# Changing a minibinder against a lipocalin-like protein

The target is a lipocalin-like domain-containing protein from Flavobacteriaceae.

Target sequence: MKSKFYILILILVTLSCNNDDDAQQNNDPTLNGSWSLVNVSGRLMGLDDDYDAGLITWTFNTETSQVIVSNLNVEFVVFDGLATGTYDYVLDSTNDIQTLTVENLTLDITTFENLQLILDEGIAADGFLLTFNK

Starting binder sequence: SEEWLEGLSPEEKKKRRKFMKNLKKIFKLHRKNVKRLVKEFIEDVKKGKDPNEALKEMLENLRKVTAMFFMLLRKLEAEQ

The two are predicted to dock like this:
């Protein structure tokens, strides 16, 4: 019985430790969370389609490397990203430009801020530019 | 008068109206894109681009736009 009290005291001492070095991490953008697709642009197809926030959302889980897409758009359009579903993604950061790969889409991250994410699937040629707000 | 809807249930009429709306949208987009590509070709030549090079680029872009037009028609068909 006496040894169990020493173990409990040791546990209480270790729980008293604090770490105060968290000040830097609050301002960095994170992919994790829910992003609303608000615009799709395409040079070849002459697109400039606006969407209301919440109609099409991409919710990233950076621990599982999965994105949950909720696409409630019922209008017939050339391109509105991905259909409703859960997809694995790959984020490649080996270059100056980060690249997100999901399904058949290869997307350069051209803007990555706390409240805005812009993904480029080749807007200068045949592809699309996807603008997300958080 | 909507003769092309005669004899259809309300649900079938709604489905046919939506199909026709989307079909018209696809053709309107294609017409707009073809017109834009021709305009860009003319402007490129006026700016001094070699006409044979400008024509080659326009034809390649027209091929891509037309491929997308057919893909959209197949997508609309599959949704019916």
């Amino acid at each position: 019985m006496k040894s169990k009290f020493y173990i409990l005291i040791l546990i209480l001492v270790t729980l008293s430790c604090n770490n105060d070095d968290d000040a830097q991490q609050n301002n960095d953008p994170t992919l994790n969370g829910s992003w609303s697709l608000v615009n799709v642009s395409g040079r070849l197809m002459g697109l400039d389609d606006d969407y209301d926030a919440g109609l099409i959302t991409w919710t990233f889980n950076t621990e599982t490397s999965q994105v949950i897409v909720s696409n409630l758009n019922v209008e017939f359009v050339v391109f509105d990203g991905l259909a409703t579903g859960t997809y694995d993604y790959v984020l490649d950061s080996t270059n100056d430009i980060q690249t997100l790969t999901v399904e058949n889409l290869t997307l350069d991250i051209t803007t990555f801020e706390n409240l805005q994410l812009i993904l480029d699937e080749g807007i200068a040629a045949d592809g699309f530019l996807l603008t997300f707000n958080k | 008068s909507e003769e092309w809807l005669e004899g259809l249930s309300p649900e079938e009429k709604k489905k046919r109206r939506k199909f026709m709306k989307n079909l018209k949208k696809i053709f309107k987009l294609h017409r707009k894109n073809v017109k834009r590509l021709v305009k860009e070709f003319i402007e490129d030549v006026k700016k001094g681009k070699d006409p044979n090079e400008a024509l080659k680029e326009m034809l390649e872009n027209l091929r891509k736009v037309t491929a997308m037009f057919f893909m959209l028609l197949r997508k609309l068909e599959a949704e019916q």

All structures and binding outcomes here are computed rather than measured.

## Asn22 to Phe

Changing binder Asn22 to Phe is predicted to destabilize the complex greatly. Asn22, in helix 1, lies against target Phe76. A second aromatic ring might seem a natural partner, but the candidate has no reliable bound pose, perhaps because the ring lacks room. The starting design remains the parent, on which further changes are made.

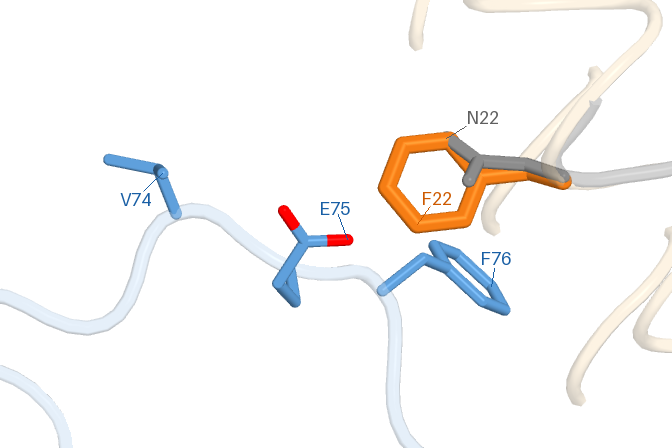
Binder Asn22 to Phe, overlaid on the parent's pose, with the old side chain gray, the new one orange and target Val74, Glu75 and Phe76 blue. Each close-up shows one of several predicted models, with close polar atoms joined by dashes; a bond that most other predictions lack is treated as absent in the text.

## Trp4 to Tyr and Asn61 to Asp

Applied to this binder, Trp4 to Tyr and Asn61 to Asp are predicted to benefit binding. Asp61, in helix 2, keeps asparagine's contact with target Leu44 and adds a salt bridge to target Arg43. Gaining a charge with almost no change of shape is the likely explanation, since binder loop position 4 makes no steady contact before or after, but neither change is tested alone. This candidate becomes the parent.

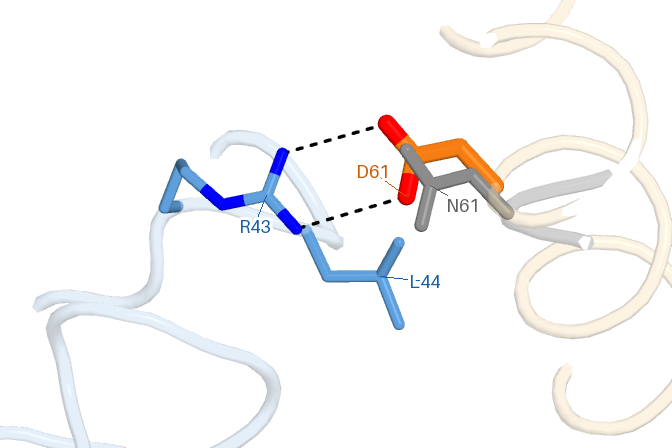
Binder Asn61 to Asp beside target Arg43 and Leu44.

## Asn33 to Trp and Lys75 to Tyr

With Asn33 to Trp and Lys75 to Tyr, the binder's predicted affinity is far lower than the parent's. Asn33 in helix 1 touches target Met45 and hydrogen-bonds to its backbone, while Lys75 in helix 2 rests against target Phe76. The candidate cannot be placed with confidence. Bulky tryptophan probably cannot reproduce the hydrogen bond, though either change could be responsible.

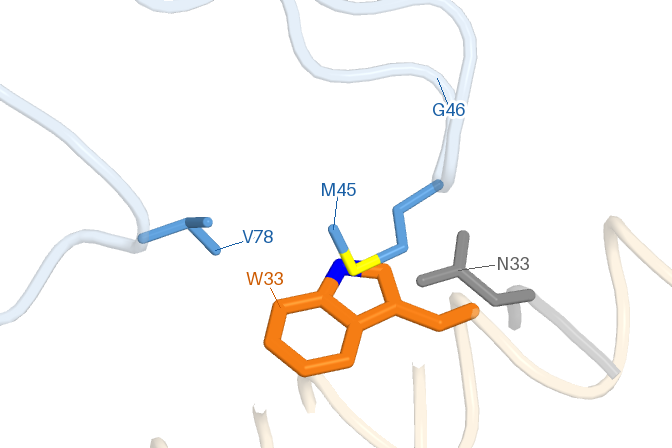
Binder Asn33 to Trp with target Met45, Gly46 and Val78.

## Asn22 to Glu and Asp61 to Gln

Relative to the parent, Asn22 to Glu with Asp61 to Gln makes the modelled interaction much weaker. No dependable pose emerges. Glutamine lacks the charge that pairs with target Arg43, and glutamate puts a charge where the binder meets target Phe76, so both changes are plausible liabilities.

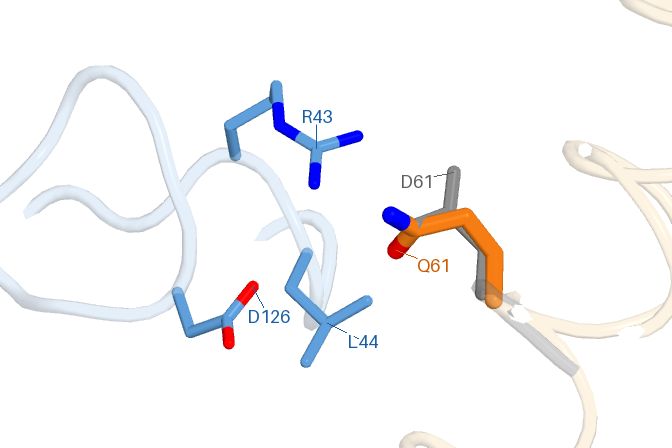
Binder Asp61 to Gln, overlaid on the parent's pose, with target Arg43, Leu44 and Asp126.

## Met68 to Val and Leu72 to Phe

When binder Met68 changes to Val and Leu72 to Phe, predicted binding worsens sharply. In the parent's helix 2, Met68 meets target Met45, and Leu72 meets target Phe76 and Val78. Both replacements are hydrophobic, yet the pose becomes uncertain. This suggests that shape matters: valine has less reach than methionine, and phenylalanine needs more room than leucine.

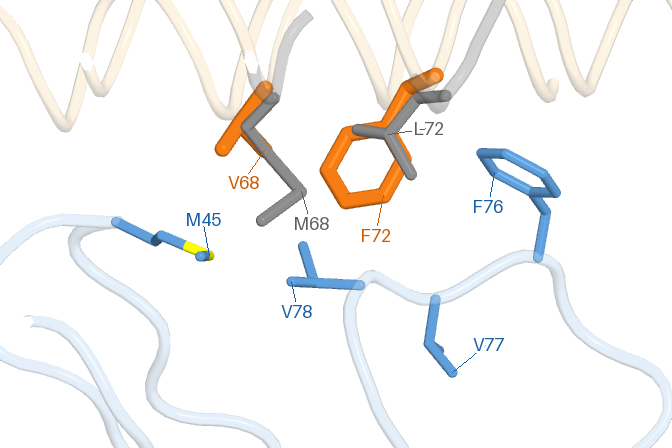
Binder Met68 to Val and Leu72 to Phe with target Met45, Phe76, Val77 and Val78.

## Lys64 to Asp

Changing binder Lys64 to Asp is predicted to reduce affinity far below the parent's. From helix 2, the lysine lies along target Leu44 and forms a salt bridge with target Asp126. The candidate's placement is unresolved, but a short, negative side chain would be expected to lose the packing and repel that aspartate.

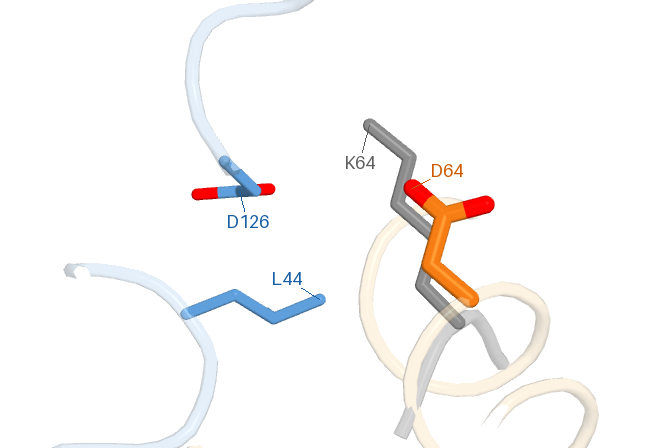
Binder Lys64 to Asp beside target Leu44 and Asp126.

## Leu29 to Trp and Met68 to Leu

Together, binder Leu29 to Trp and Met68 to Leu strongly destabilize the predicted complex. Leu29 in helix 1 only grazes target Met45 and Val78, while binder Met68 sits against that same methionine. The candidate finds no convincing pose. A light contact need not mean there is space for tryptophan, and branched leucine may fit less well than flexible methionine.

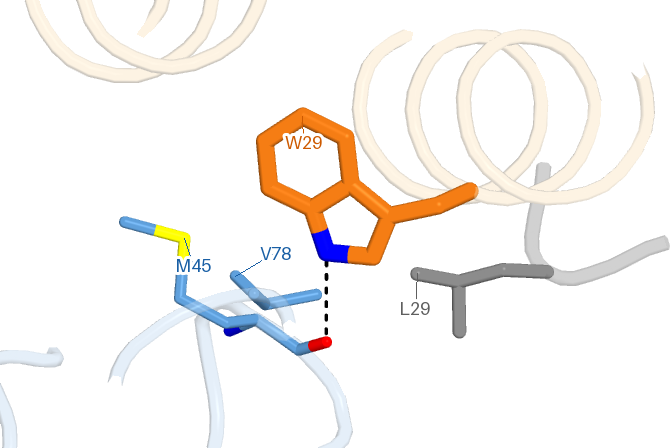
Binder Leu29 to Trp with target Met45 and Val78.

## Met68 to Phe and Glu77 to Pro

In this binder, Met68 to Phe and Glu77 to Pro are predicted to be highly detrimental to binding. The ring replaces a partner of target Met45, and no trustworthy pose remains. Binder Glu77 has no lasting target contact, but proline lacks the backbone amide hydrogen a helix relies on and may distort the end of helix 2.

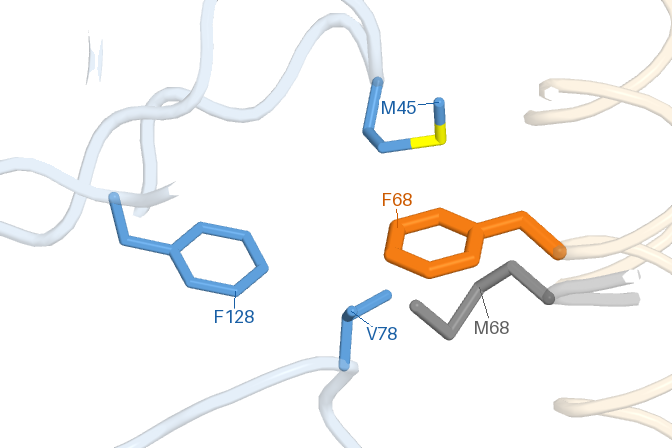
Binder Met68 to Phe with target Met45, Val78 and Phe128.

## Lys21 to Arg and Leu76 to Ile

The candidate carrying Lys21 to Arg and Leu76 to Ile has a lower computed affinity than the parent. In helix 1, Lys21 forms a salt bridge with target Glu75, whereas arginine makes no steady contact despite its equal charge. Binder Ile76 in helix 2 still touches target Phe76, but binder Lys25 loses its hydrogen bond to that residue's backbone. These polar losses plausibly explain the decline.

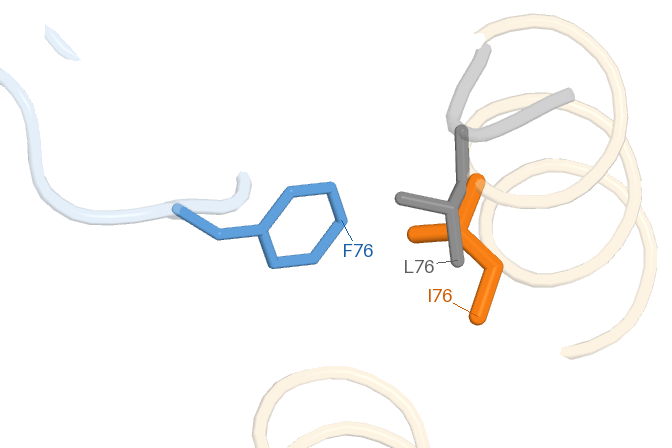
Binder Leu76 to Ile beside target Phe76.

## Lys75 to Leu

Relative to the parent, Lys75 to Leu makes the predicted interaction much weaker. The lysine leans against target Phe76, and leucine would seem to suit an aromatic neighbor, yet the candidate has no reliable pose. The contacts do not explain so large a loss.

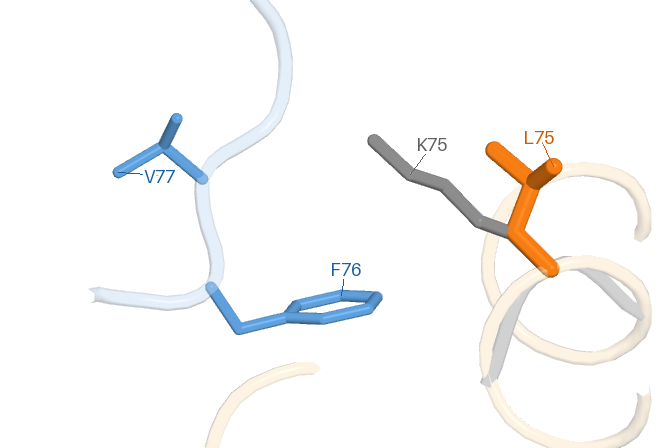
Binder Lys75 to Leu, overlaid on the parent's pose, with target Phe76 and Val77.

## Asp61 to Asn and Met68 to Phe

With binder Asp61 changed to Asn and Met68 to Phe, modelled binding worsens. Phe68 keeps the contact with target Met45 and reaches target Val78. Asn61 still touches target Leu44 but gives up the salt bridge to target Arg43. Elsewhere, binder Lys64 parts from target Asp126, and binder Asn33 loses its packing against target Met45. The added hydrophobic contact apparently cannot repay these losses.

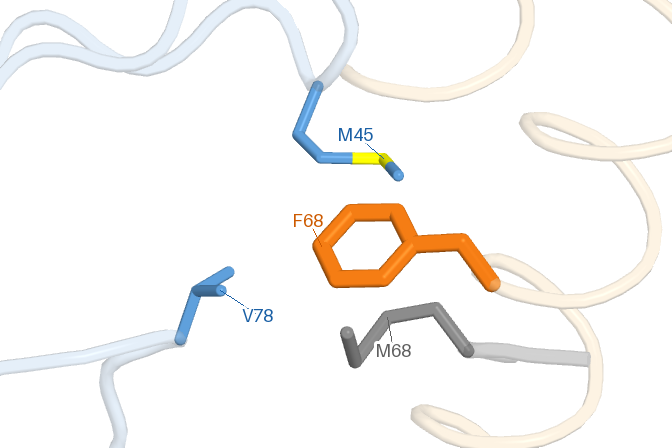
Binder Met68 to Phe with target Met45 and Val78.

## Asp61 to His and Glu79 to Ser

Changing binder Asp61 to His and Glu79 to Ser is predicted to reduce affinity greatly. Histidine offers no negative charge to target Arg43, and serine may be too short to reach target Phe76 as Glu79 does from the end of helix 2. With the pose uncertain, both explanations remain inferences.

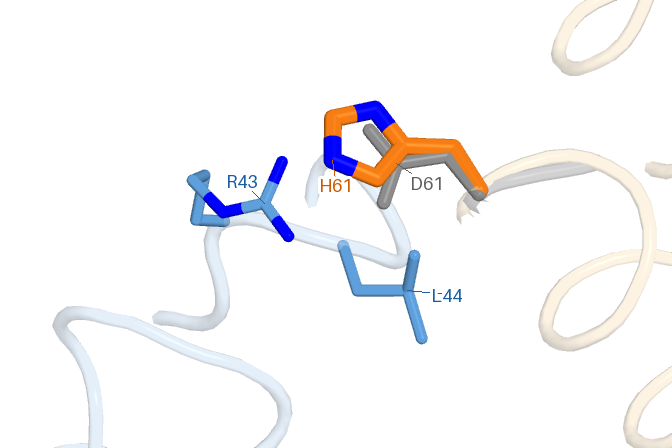
Binder Asp61 to His, overlaid on the parent's pose, with target Arg43 and Leu44.

## Val65 to Ile and Leu76 to Glu

Binder Val65 to Ile and Leu76 to Glu, both in helix 2, stabilize the predicted complex. Valine touches only target Leu44, while isoleucine, one carbon larger, also reaches target Met45. Glu76 merely brushes target Phe76, against which the leucine sits firmly in the parent.

Other contacts shift too. Binder Lys18 gains a hydrogen bond to the backbone of target Val74. Binder Lys25 trades its hydrogen bond with target Phe76 for packing against it, and binder Lys75 loses its packing there. The gain may come from fuller hydrophobic contact, this rearrangement or both. The candidate becomes the parent, retaining Tyr4 and Asp61.

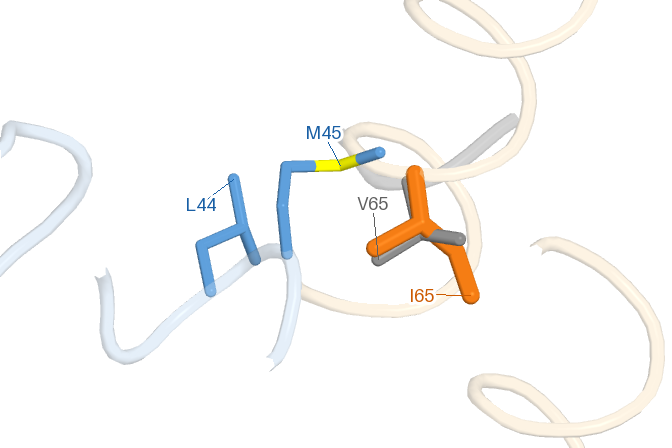
Binder Val65 to Ile beside target Leu44 and Met45.

## Lys25 to His and Ile26 to Val

Applied to the new parent, Lys25 to His and Ile26 to Val are predicted to be detrimental to binding. Both helix 1 positions still touch target Phe76, but histidine loses the salt bridge that Lys25 makes with target Glu75 in this parent. That loss probably matters, and the smaller valine may also cover less of the ring.

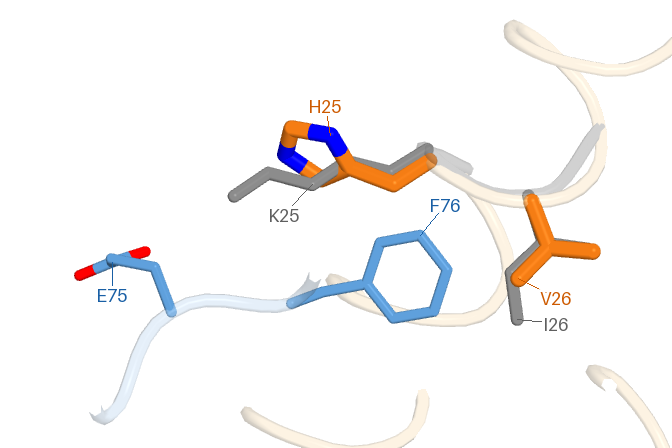
Binder Lys25 to His and Ile26 to Val with target Glu75 and Phe76.

## Arg36 to Ile

The Arg36 to Ile candidate's predicted affinity is far lower than the parent's. From helix 1, arginine hydrogen-bonds to the backbone of target Leu44. Isoleucine's side chain cannot donate such a bond, which may be why no well-defined pose is found.

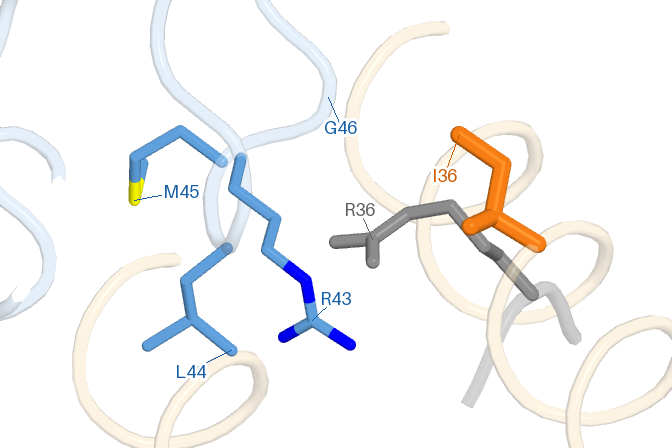
Binder Arg36 to Ile with target Arg43, Leu44, Met45 and Gly46.

## Lys25 to Val and Asn33 to Tyr

Relative to the parent, Lys25 to Val with Asn33 to Tyr makes the computed interaction much weaker. The bound arrangement is uncertain. Valine cannot form a salt bridge with target Glu75, and tyrosine is probably too long to take over asparagine's hydrogen bond to the backbone of target Met45.

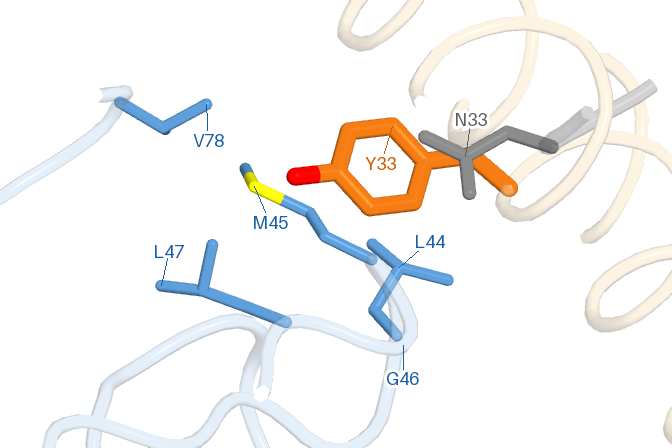
Binder Asn33 to Tyr with target Leu44, Met45, Gly46, Leu47 and Val78.

## Arg36 to Gly

When binder Arg36 changes to Gly, predicted binding worsens severely. The side chain that bonds to the backbone of target Leu44 is gone, and no credible pose remains. Glycine may also loosen the helix, but the similar result with isoleucine points to the loss of arginine itself.

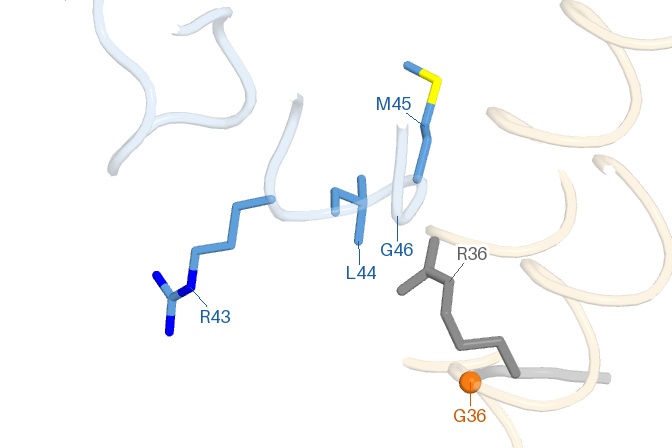
Binder Arg36 to Gly with target Arg43, Leu44, Met45 and Gly46.

## Asn33 to Ser and Glu76 to Leu

Changing binder Asn33 to Ser and Glu76 to Leu is predicted to reduce affinity greatly. Serine keeps the hydrogen bond to the backbone of target Met45 but loses the packing against that residue, which binder Leu29 now contacts more closely. Binder Leu76 and Lys75 again lie against target Phe76.

Binder Lys25 returns from packing against target Phe76 to bonding with its backbone and loses the salt bridge to target Glu75, while binder Lys18 releases target Val74. This reversal suggests that binder position 76 influences the lysines, although its cost cannot be separated from serine's.

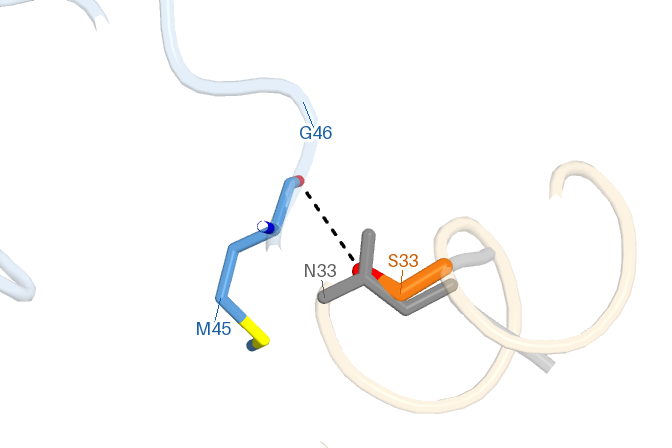
Binder Asn33 to Ser beside target Met45 and Gly46.

## Leu37 to Phe

Changing binder Leu37 to Phe stabilizes the modelled complex. The leucine in helix 1 has no consistent target contact, whereas the larger ring reaches target Leu44 and probably buries more of its hydrophobic side chain. The change is made alone, so the gain belongs to it, and it is carried forward.

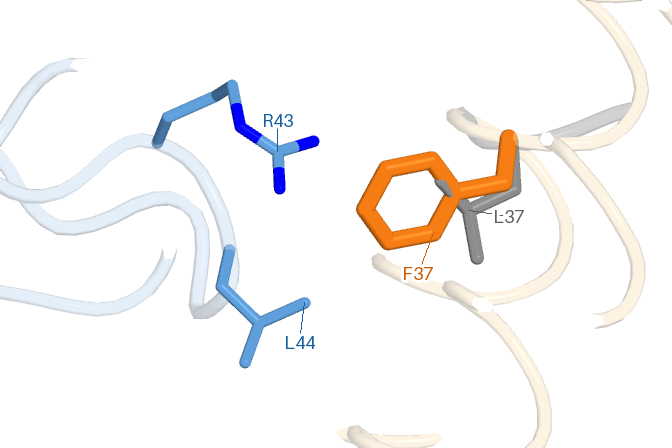
Binder Leu37 to Phe beside target Arg43 and Leu44.

## What this target wants from a binder

The best design combines Trp4 to Tyr, Leu37 to Phe, Asn61 to Asp, Val65 to Ile and Leu76 to Glu. It is predicted to bind far better than the starting design, and its interface is modelled with confidence.

Final binder sequence: SEEYLEGLSPEEKKKRRKFMKNLKKIFKLHRKNVKRFVKEFIEDVKKGKDPNEALKEMLEDLRKITAMFFMLLRKEEAEQ

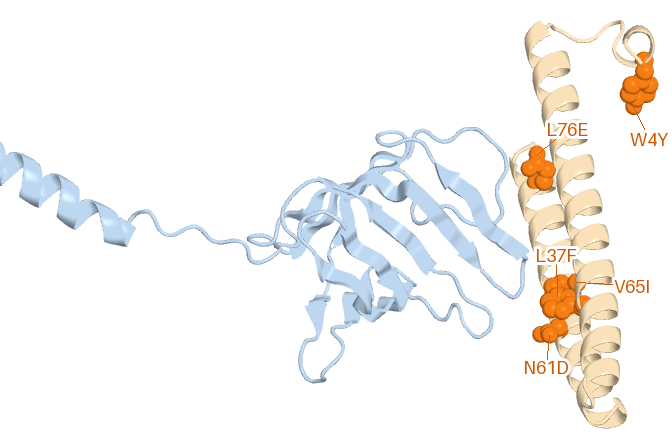
The final complex, with the target pale blue, the binder pale orange and side chains that differ from the start as orange spheres.

Around the target loop bearing Arg43, Leu44 and Met45, the predictions favor hydrophobic cover from binder Phe37, Ile65 and Met68. They also favor polar partners alongside: binder Asn33 and Arg36 to hydrogen-bond with the loop's backbone, negative Asp61 opposite target Arg43, and positive Lys64 opposite target Asp126.

At the target loop bearing Glu75 and Phe76, they favor binder Lys21 and Lys25 for the glutamate, with binder Asn22, Lys25, Ile26 and Leu72 around the ring. Binder Glu76 is favored together with Ile65, and Lys75 over leucine, although neither Glu76 nor Lys75 is a main contact in the final complex.

The predictions argue against removing salt bridges or the backbone bonds of binder Asn33 and Arg36, and against phenylalanine at binder position 22. Less certainly, because the changes come in pairs, they disfavor aromatic rings at binder positions 29, 33 and 72, replacements for Met68, and proline in helix 2.